Target sequence, a peroxiredoxin from Spirosomataceae: MQTKKIEPSSGNGLKSFRPKALQASNTAPDFTILKANGSWQKLPETLENLPYFKLSQLIRLRPLVLSFYSPSWSSYGDIHLELLQKAHKRIKDIGAEILILTNVGPENLSRLTQKYKLSINICYDQNNQIARSFGIFSENYPIWKRTTGISEQVPLPATYIIMPNRLIIHDFVDEDFDNFFSIRELEAFIKVYLRN

Starting antibody Fv: VH: QVQLVQSGAEVKKPGASVKVSCKGSGYTFTKYLIHWVRQAPGQRLEWIGEIPVGYGLPRYNQKFKGRVTLTVDISASTAYMELSSLRSEDTAVYYCARIRPIPGPDQIWGQGTLVTVSS VL: DVVMTQSPLSLPVTPGEPASISCRSSQSFLDRLNPNGLNWYLQKPGQSPQLLIYGISNRASGVPDRFSGSGSGTDFTLKISRVEAEDVGVYYCMQYEFGTYTFGQGTKVEIK

The predicted pose of the binder on its target:
Amino acid sequence: MQTKKIEPSSGNGLKSFRPKALQASNTAPDFTILKANGSWQKLPETLENLPYFKLSQLIRLRPLVLSFYSPSWSSYGDIHLELLQKAHKRIKDIGAEILILTNVGPENLSRLTQKYKLSINICYDQNNQIARSFGIFSENYPIWKRTTGISEQVPLPATYIIMPNRLIIHDFVDEDFDNFFSIRELEAFIKVYLRN
Amino acid sequence: QVQLVQSGAEVKKPGASVKVSCKGSGYTFTKYLIHWVRQAPGQRLEWIGEIPVGYGLPRYNQKFKGRVTLTVDISASTAYMELSSLRSEDTAVYYCARIRPIPGPDQIWGQGTLVTVSS
Amino acid sequence: DVVMTQSPLSLPVTPGEPASISCRSSQSFLDRLNPNGLNWYLQKPGQSPQLLIYGISNRASGVPDRFSGSGSGTDFTLKISRVEAEDVGVYYCMQYEFGTYTFGQGTKVEIK
């Protein structure tokens, strides 16, 4: 598994290096998912009895739209979830799935899913480990604090299309919390790759 | 220089409509939301709605549902607020504001547009 | 809809003295996970609103350190440790935690 990183700042040992987000053409990390950490609408039958599984096992048959979310994002987070909800049926109809990764624990996931009436698989990213492996989180380089008043540790907004072989074919990363992914772009990239 | 410049004052009769413009300059127009806020004389600030530039999904305060329409013209870097079926209580200064989806430190407010509704 | 209630609505001050403005939310921010959606604005006479505090307690650029924000749950406070003549105007809290944007009534700060 390879993660691209920004080189540390030279000449000052107190400065943290800036992480570099994964982008299209990179390989997604084959991270481990604890089943108990998620609220699953449906899992592949082969995974239903496993206590944990890898990303590669989850996406073996269909592409995945992987989207990071935090309830600490306030109104940005609300808009982000609305867009994912609007996208969900359209993405499933063209042969892909959506998974939301979030920085809040499984005991709060049921409250979250009930509040927003989520019909999408959502999973806890413990200690932002997965976000870190995607280069969208660093506790020592808190990019989110440049444009927000968020006090806790949160991932950057990011949405990826990941093929069953873990190739990233599309990335959306928003370091400044000033834009949103495009449903039309997600659809277009999925359709092109599924026809090949 | 980042700025928002609004259209001039308007005087309208009850039942008419008003369309206020808000032109942004000095920044990437599609990177932010445009919020609309009004202030009637002696009253608190009141949020009207917001429109994310680029994906075009406006959100409205329910108080104005059915009477307000928010639009953008990306090529002109201009946002518009249209309020219909005007009443005398709609007399207010109307502000546009460039704010990130999380209202943080990077905020720019327009100068305000006085709309007077009188017979 | 979430109602924000400020007190006092009028606050005559003597320069050099401290001042404190309260903002109470009709809905508890503790209903949200990791809430931070409260800002404070100053509107000076004849001007557009000016951001003072964002995310409950962060000062906006150029805001003097005599201004501080705090609070949780339903109760939030803006403090001015030593009021100066340039601080006159109307102060508003605004919530953005609950999917809408709601301002308090305003607190008019004036020199007595």
């Amino acid at each position: 598994m390879q993660t691209k990183k920004i080189e540390p700042s030279s000449g000052n040992g107190l400065k943290s290096f800036r992480p570099k987000a994964l982008q299209a053409s990179n390989t997604a990390p084959d991270f481990t998912i604890l089943k108990a950490n998620g609220s699953w609408q449906k899992l592949p039958e082969t995974l239903e009895n496993l206590p944990y599984f890898k990303l590669s096992q989850l996406i073996r048959l269909r592409p995945l739209v992987l989207s990071f979310y935090s309830p600490s994002w306030s109104s940005y987070g609300d808009i982000h979830l609305e867009l994912l909800q609007k996208a969900h049926k359209r993405i499933k109809d063209i042969g892909a799935e959506i998974l939301i990764l979030t920085n809040v624990g499984p005991e709060n996931l049921s409250r979250l899913t009930q509040k927003y009436k989520l019909s999408i698989n959502i999973c806890y990213d413990q200690n932002n480990q997965i976000a870190r492996s995607f280069g969208i989180f660093s506790e020592n380089y808190p990019i989110w604090k440049r444009t927000t008043g968020i006090s806790e540790q949160v991932p950057l907004p990011a949405t990826y299309i990941i093929m069953p072989n873990r190739l990233i074919i599309h990335d959306f990363v928003d370091e400044d919390f000033d834009n949103f992914f495009s449903i039309r772009e997600l659809e277009a990239f999925i359709k092109v790759y599924l026809r090949n | 220089q980042v700025q928002l410049v609004q259209s001039g004052a308007e005087v309208k009769k009850p039942g008419a409509s008003v369309k206020v413009s808000c032109k942004g300059s000095g920044y990437t127009f599609t990177k932010y939301l445009i919020h609309w806020v009004r202030q009637a004389p002696g009253q608190r600030l009141e949020w009207i709605g917001e429109i994310p530039v680029g994906y075009g999904l406006p959100r409205y305060n329910q108080k104005f549902k059915g009477r307000v329409t928010l639009t953008v013209d990306i090529s002109a870097s201009t946002a518009y607020m249209e309020l219909s079926s005007l009443r005398s209580e709609d007399t207010a200064v109307y502000y546009c504001a460039r704010i990130r989806p999380i209202p943080g430190p990077d905020q720019i407010w327009g100068q305000g547009t006085l709309v007077t509704v009188s017979s | 809809d979430v109602v924000m209630t400020q007190s006092p609505l009028s606050l005559p001050v003597t320069p050099g003295e401290p001042a404190s403005i309260s903002c109470r939310s009709s809905q508890s921010f503790l209903d949200r996970l990791n809430p931070n959606g409260l800002n404070w604005y100053l509107q000076k006479p004849g001007q557009s609103p000016q951001l003072l505090i964002y995310g409950i307690s962060n000062r906006a650029s150029g805001v003097p350190d005599r201004f501080s924000g705090s609070g949780s749950g339903t109760d939030f406070t803006l403090k001015i440790s030593r009021v100066e003549a340039e601080d006159v105007g109307v102060y508003y809290c605004m919530q953005y935690e609950f999917g809408t944007y709601t301002f308090g009534q305003g607190t008019k700060v004036e020199i007595k």

The site centres on target residues P71 to I79. To one side lie F177, F180 and the acidic D176 and D178, with the T147 to E152 segment nearby. To the other lie V104 and a helix carrying R111, K115 and Y116.

Binder residues are labelled heavy or light and numbered sequentially along each chain, not by an antibody scheme. Unlabelled residues belong to the target. All structures and binding outcomes here are computed by a structure prediction model, and none is measured.

## Candidate 1: heavy K31Y and P101R

Heavy K31Y with heavy P101R scores below the starting design. Originally, heavy K31 forms salt bridges with D176 and D178, while heavy P101 rests against Y76, F177, D178 and F180. The variant cannot be placed reliably. Lost charge pairing or a poorly fitting arginine could be responsible, but the two effects cannot be separated.

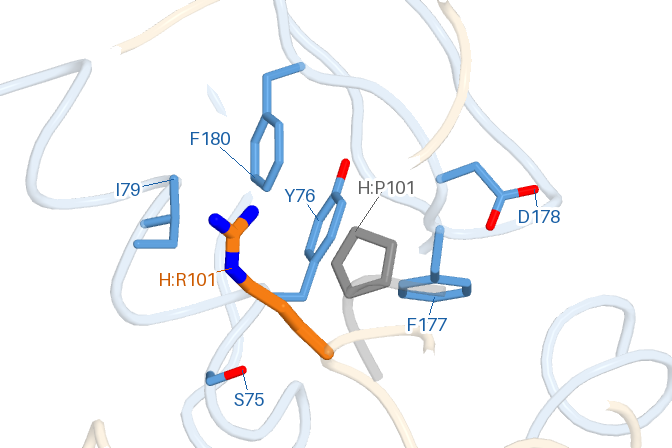
Heavy P101R near Y76, F177, D178 and F180, with the old side chain gray, the new one orange and target residues blue. Here and below, any dashes link polar atoms that lie close in one sampled model; some don't hold up in repeat predictions, and the text doesn't count them.

## Candidate 2: heavy R59L

Heavy R59L also ranks lower than the start. This CDR-H2 arginine only grazes I79, yet with leucine the model finds no convincing pose. So faint a contact does not explain the result.

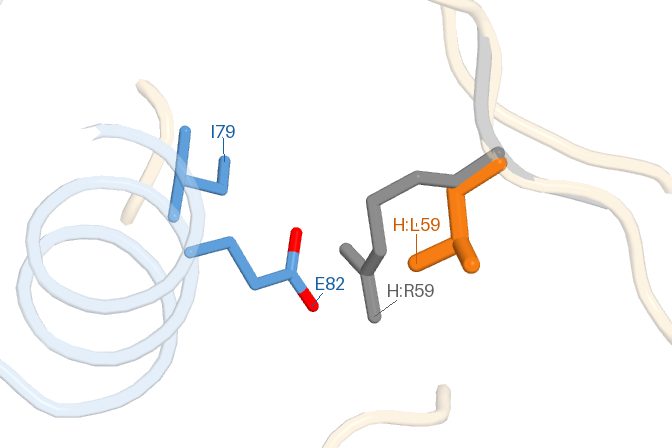
Heavy R59L beside I79 and E82, with the variant laid onto the earlier pose.

## Candidate 3: light R32N

With light R32N, the design comes out behind in the prediction. Light R32, in CDR-L1, forms a salt bridge with D78 and a hydrogen bond with Y116, despite lying near the positive K115. Shorter, neutral asparagine probably cannot replace these bonds, although its placement is too uncertain to tell.

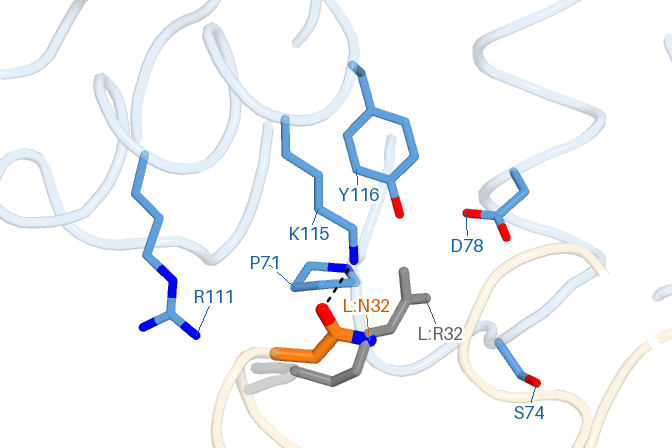
Light R32N among D78, R111, K115 and Y116.

## Candidate 4: heavy I102T and light L33S

Together, heavy I102T and light L33S score below the start, which remains the running best. Heavy I102, in CDR-H3, sits among W73, Y76, T148 and F177. Light L33, in CDR-L1, lies against P71, V104, N108 and R111. No dependable pose emerges with the smaller, polar replacements. Both plausibly give up hydrophobic packing, but neither is tested alone.

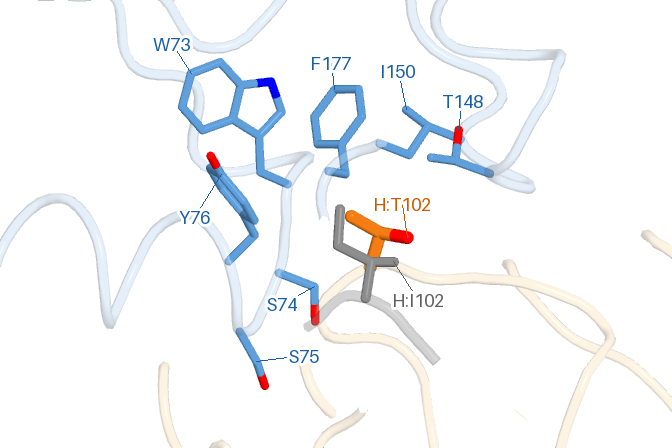
Heavy I102T with W73, Y76, T148 and F177.

## Candidate 5: heavy I102V

Heavy I102V ranks higher and becomes the running best. Valine keeps the isoleucine's partners and adds I150. Elsewhere, heavy R59 gains a salt bridge with E82, while heavy R100 loses one with D178. Valine is still nonpolar and branched but one carbon smaller, which may let the loop settle more comfortably into this aromatic pocket.

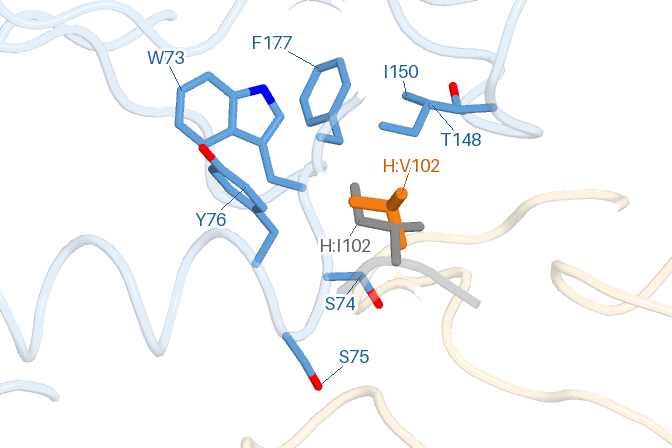
Heavy I102V surrounded by W73, Y76, T148, I150 and F177.

## Candidate 6: heavy E50R

Heavy E50R scores about level with the running best and is not kept. The CDR-H2 glutamate hardly reaches I79, whereas arginine packs against it. A salt bridge appears between heavy K31 and D178, and another disappears between light R32 and D78, so gains and losses may cancel.

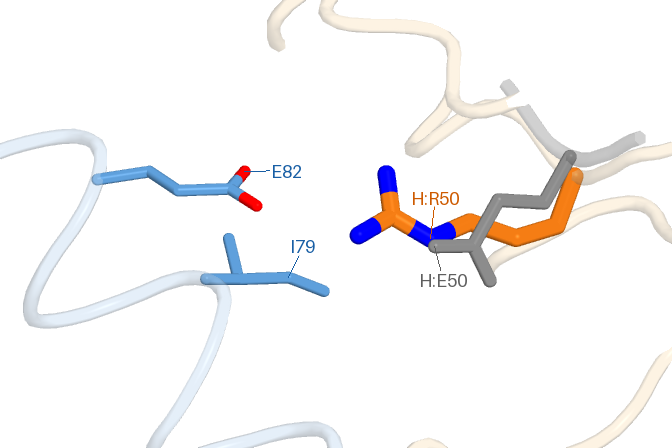
Heavy E50R near I79 and E82, with the old binder laid onto the new pose.

## Candidate 7: light N34Y

The substitution light N34Y ranks lower than the running best. This CDR-L1 asparagine touches S72 and E152 and hydrogen bonds to S72. Tyrosine keeps the packing and adds P71 but loses the bond, and CDR-L3 loses backbone hydrogen bonds with S75 and D78. The ring's bulk may disturb a closely fitted polar network.

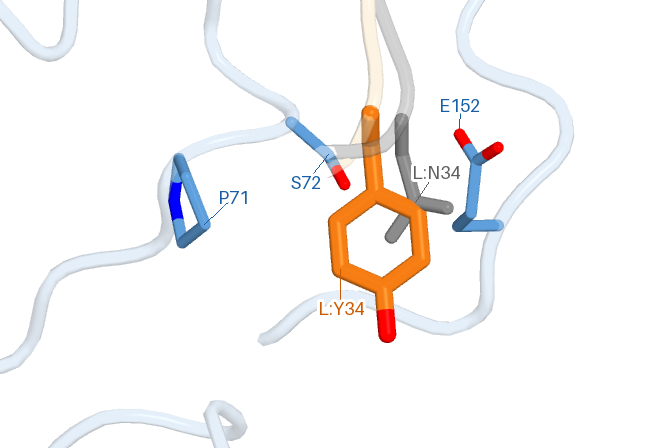
Light N34Y next to P71, S72 and E152.

## Candidate 8: light L33F

Light L33F leaves the ranking essentially unchanged, so leucine stays. Phenylalanine still meets P71, N108 and R111, though no longer V104. This patch appears to tolerate a larger hydrophobic group without rewarding it.

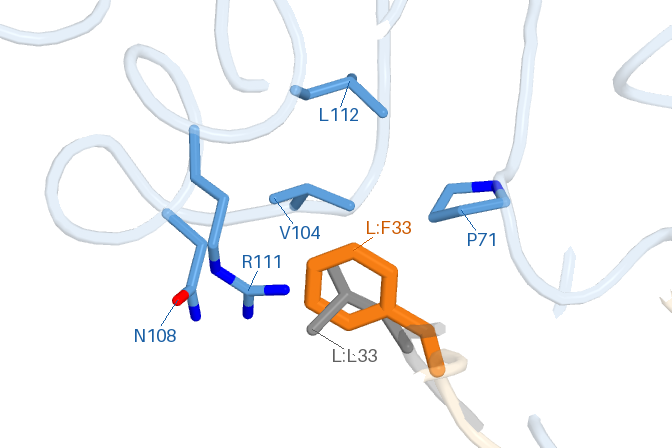
Light L33F with P71, V104, N108 and R111.

## Candidate 9: light D31Q and F98L

Light D31Q with light F98L comes out far ahead in the prediction, and both are carried forward. In CDR-L1, light D31 only brushes R111 and K115, while glutamine bonds to R111 through its own backbone. In CDR-L3, light F98 skims S75 and D78, whereas leucine packs against K115 and Y116.

Leucine may suit the lysine's hydrocarbon stem and the neighbouring ring. However, the pose also shifts, bringing heavy E50 into a hydrogen bond with S75, and neither substitution can take sole credit.

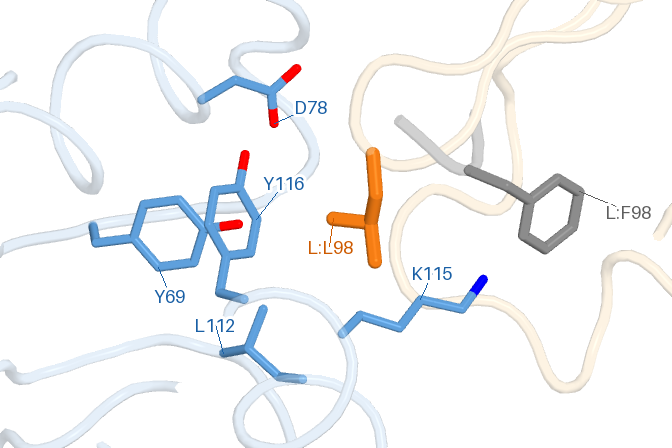
Light F98L near D78, K115 and Y116, with the old binder laid onto the new pose.

## Candidate 10: heavy P103G

Heavy P103G scores far below the running best. The CDR-H3 proline lies against S74 and I150 and shares a backbone hydrogen bond with G149. Glycine holds no consistent contact, and the binder moves. Proline probably supplies both a packing surface and the rigidity that positions the loop.

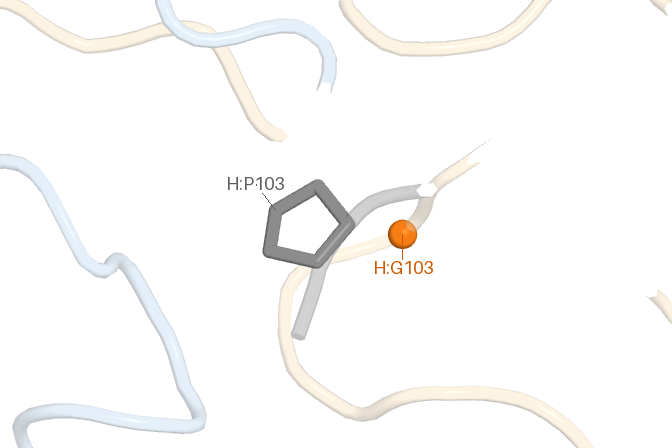
Heavy P103G, with the old binder laid onto the new pose and no target residue close enough to draw.

## Candidate 11: heavy P52Y, light Y96H and Y101S

Combining heavy P52Y, light Y96H and light Y101S ranks higher, giving a new running best. Heavy P52 touches I79, and the larger tyrosine spans both I79 and F180. Light H96 retains the tyrosine's packing with S74 and hydrogen bond to D78, but drops its bonds to the S74 and S75 backbone. Light Y101S gives up a hydrogen bond to S75. Wider hydrophobic coverage by CDR-H2 may outweigh these losses, though this candidate isolates no cause.

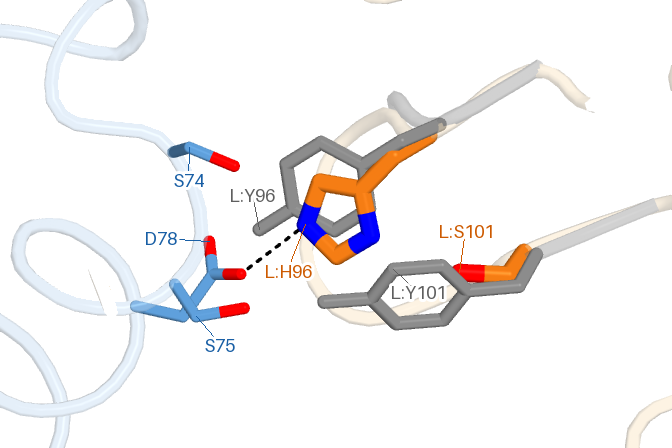
Light Y96H and light Y101S beside S74, S75 and D78.

## Candidate 12: heavy V102Y and light N36T

Heavy V102Y plus light N36T comes out far behind. Tyrosine gains W73 and I150 but loses T148. Light N36 hydrogen bonds to S151 and E152, while threonine bonds to the S72 backbone instead. The pose shifts, and heavy R100 loses its bonds to the T147 and D176 backbone. A crowded pocket, lost polar contacts or both could account for the drop.

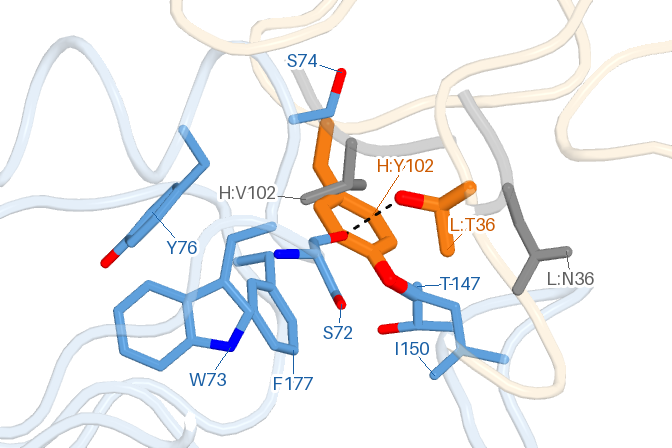
Heavy V102Y and light N36T with S72, W73, Y76, I150 and F177.

## Candidate 13: heavy K31M, V102Y and P103V

The heavy substitutions K31M, V102Y and P103V together rank far lower than the running best. Methionine touches D178 but lacks the lysine's hydrogen bonds to N179 and the D178 backbone. Tyrosine trades Y76 and T148 for T147, and heavy V103 makes only glancing contacts where proline fitted closely. Heavy R100 again loses its bonds to the target backbone, which suggests, without proving, that a large ring at heavy 102 distorts CDR-H3.

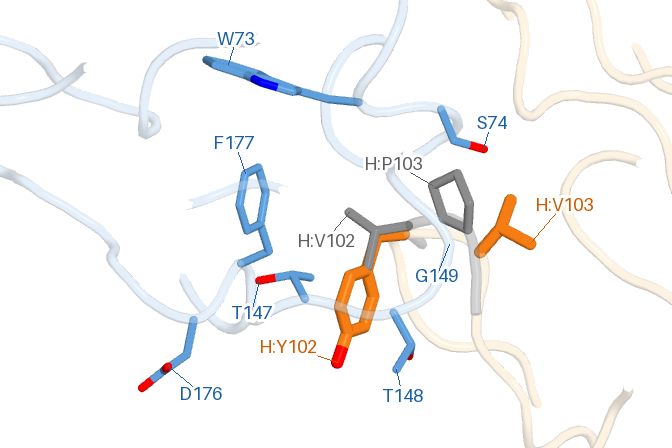
Heavy V102Y and heavy P103V near S74, T147, T148, G149 and F177.

## Candidate 14: heavy Y52F and Y55I, light L33Y

Heavy Y52F, heavy Y55I and light L33Y roughly tie with the running best and are not adopted. Heavy F52 keeps I79 and F180, so the hydroxyl seems unnecessary for that packing. Heavy I55 retains L83 but loses F180. Light Y33 keeps P71 and V104, exchanging N108 and L112 for N103 and bonds to the S72 and G105 backbone. These surfaces seem accommodating, although opposing effects could be hidden.

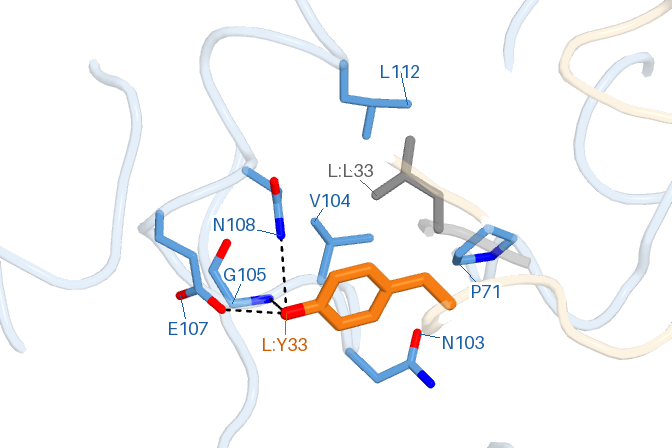
Light L33Y among P71, N103, V104, G105 and L112.

## Candidate 15: light H96Y

Restoring tyrosine with light H96Y scores about the same, and histidine stays. Both rings lie against S74, but here only histidine bonds to D78. That bond therefore looks dispensable, and the gain in candidate 11 more likely comes from one or both of its other substitutions.

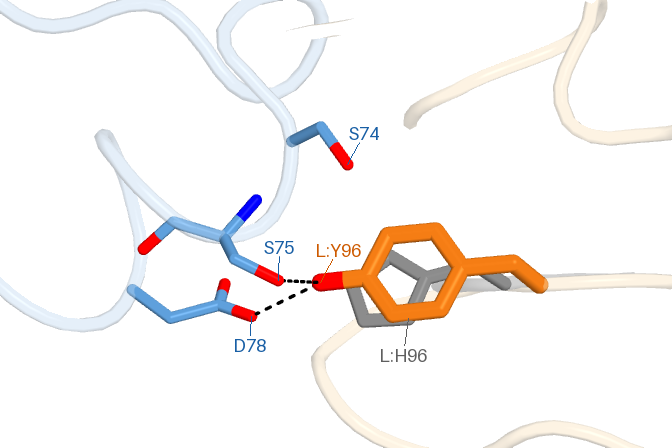
Light H96Y alongside S74, S75 and D78.

## What the predictions favor

Candidate 11 is the best overall and ranks far higher than the start, with a confidently predicted interface. It carries heavy P52Y and I102V, and light D31Q, Y96H, F98L and Y101S.

Final sequence: VH: QVQLVQSGAEVKKPGASVKVSCKGSGYTFTKYLIHWVRQAPGQRLEWIGEIYVGYGLPRYNQKFKGRVTLTVDISASTAYMELSSLRSEDTAVYYCARIRPVPGPDQIWGQGTLVTVSS VL: DVVMTQSPLSLPVTPGEPASISCRSSQSFLQRLNPNGLNWYLQKPGQSPQLLIYGISNRASGVPDRFSGSGSGTDFTLKISRVEAEDVGVYYCMQHELGTSTFGQGTKVEIK

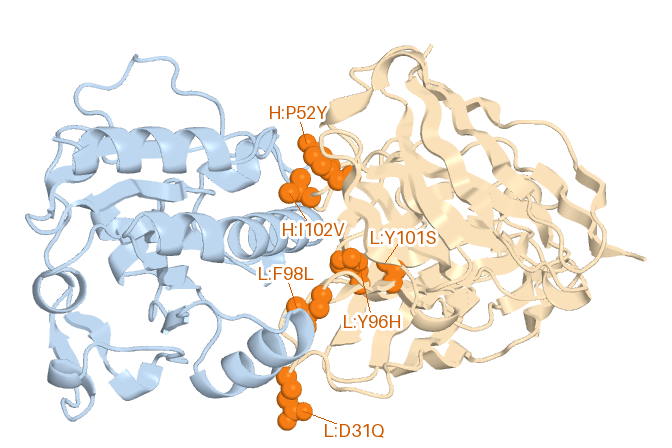
The whole final complex, with the target pale blue, the binder pale orange and side chains that differ from the start as orange spheres.

At the centre, the predictions favor a compact, firm CDR-H3: a small, branched hydrophobe at heavy 102 against Y76, T148 and F177, flanked by prolines, with heavy R100 reaching D176 and D178. Single substitutions directly support heavy V102 and heavy P103.

Around this core, the favored design places an aromatic ring at heavy 52 across I79 and F180, and leucine at light 98 against K115 and Y116, though both arrive with other changes. Light 33 accepts leucine or an aromatic residue. Polar partners surround the target's acidic residues, with heavy K31 near D178, heavy R59 at E82 and light N36 at E152.

The predictions argue against glycine at heavy 103, leucine at heavy 59 and tyrosine at light 34, as well as asparagine at light 32 in the starting design. On the evidence of combined substitutions, they also discourage a polar or bulky side chain at heavy 102.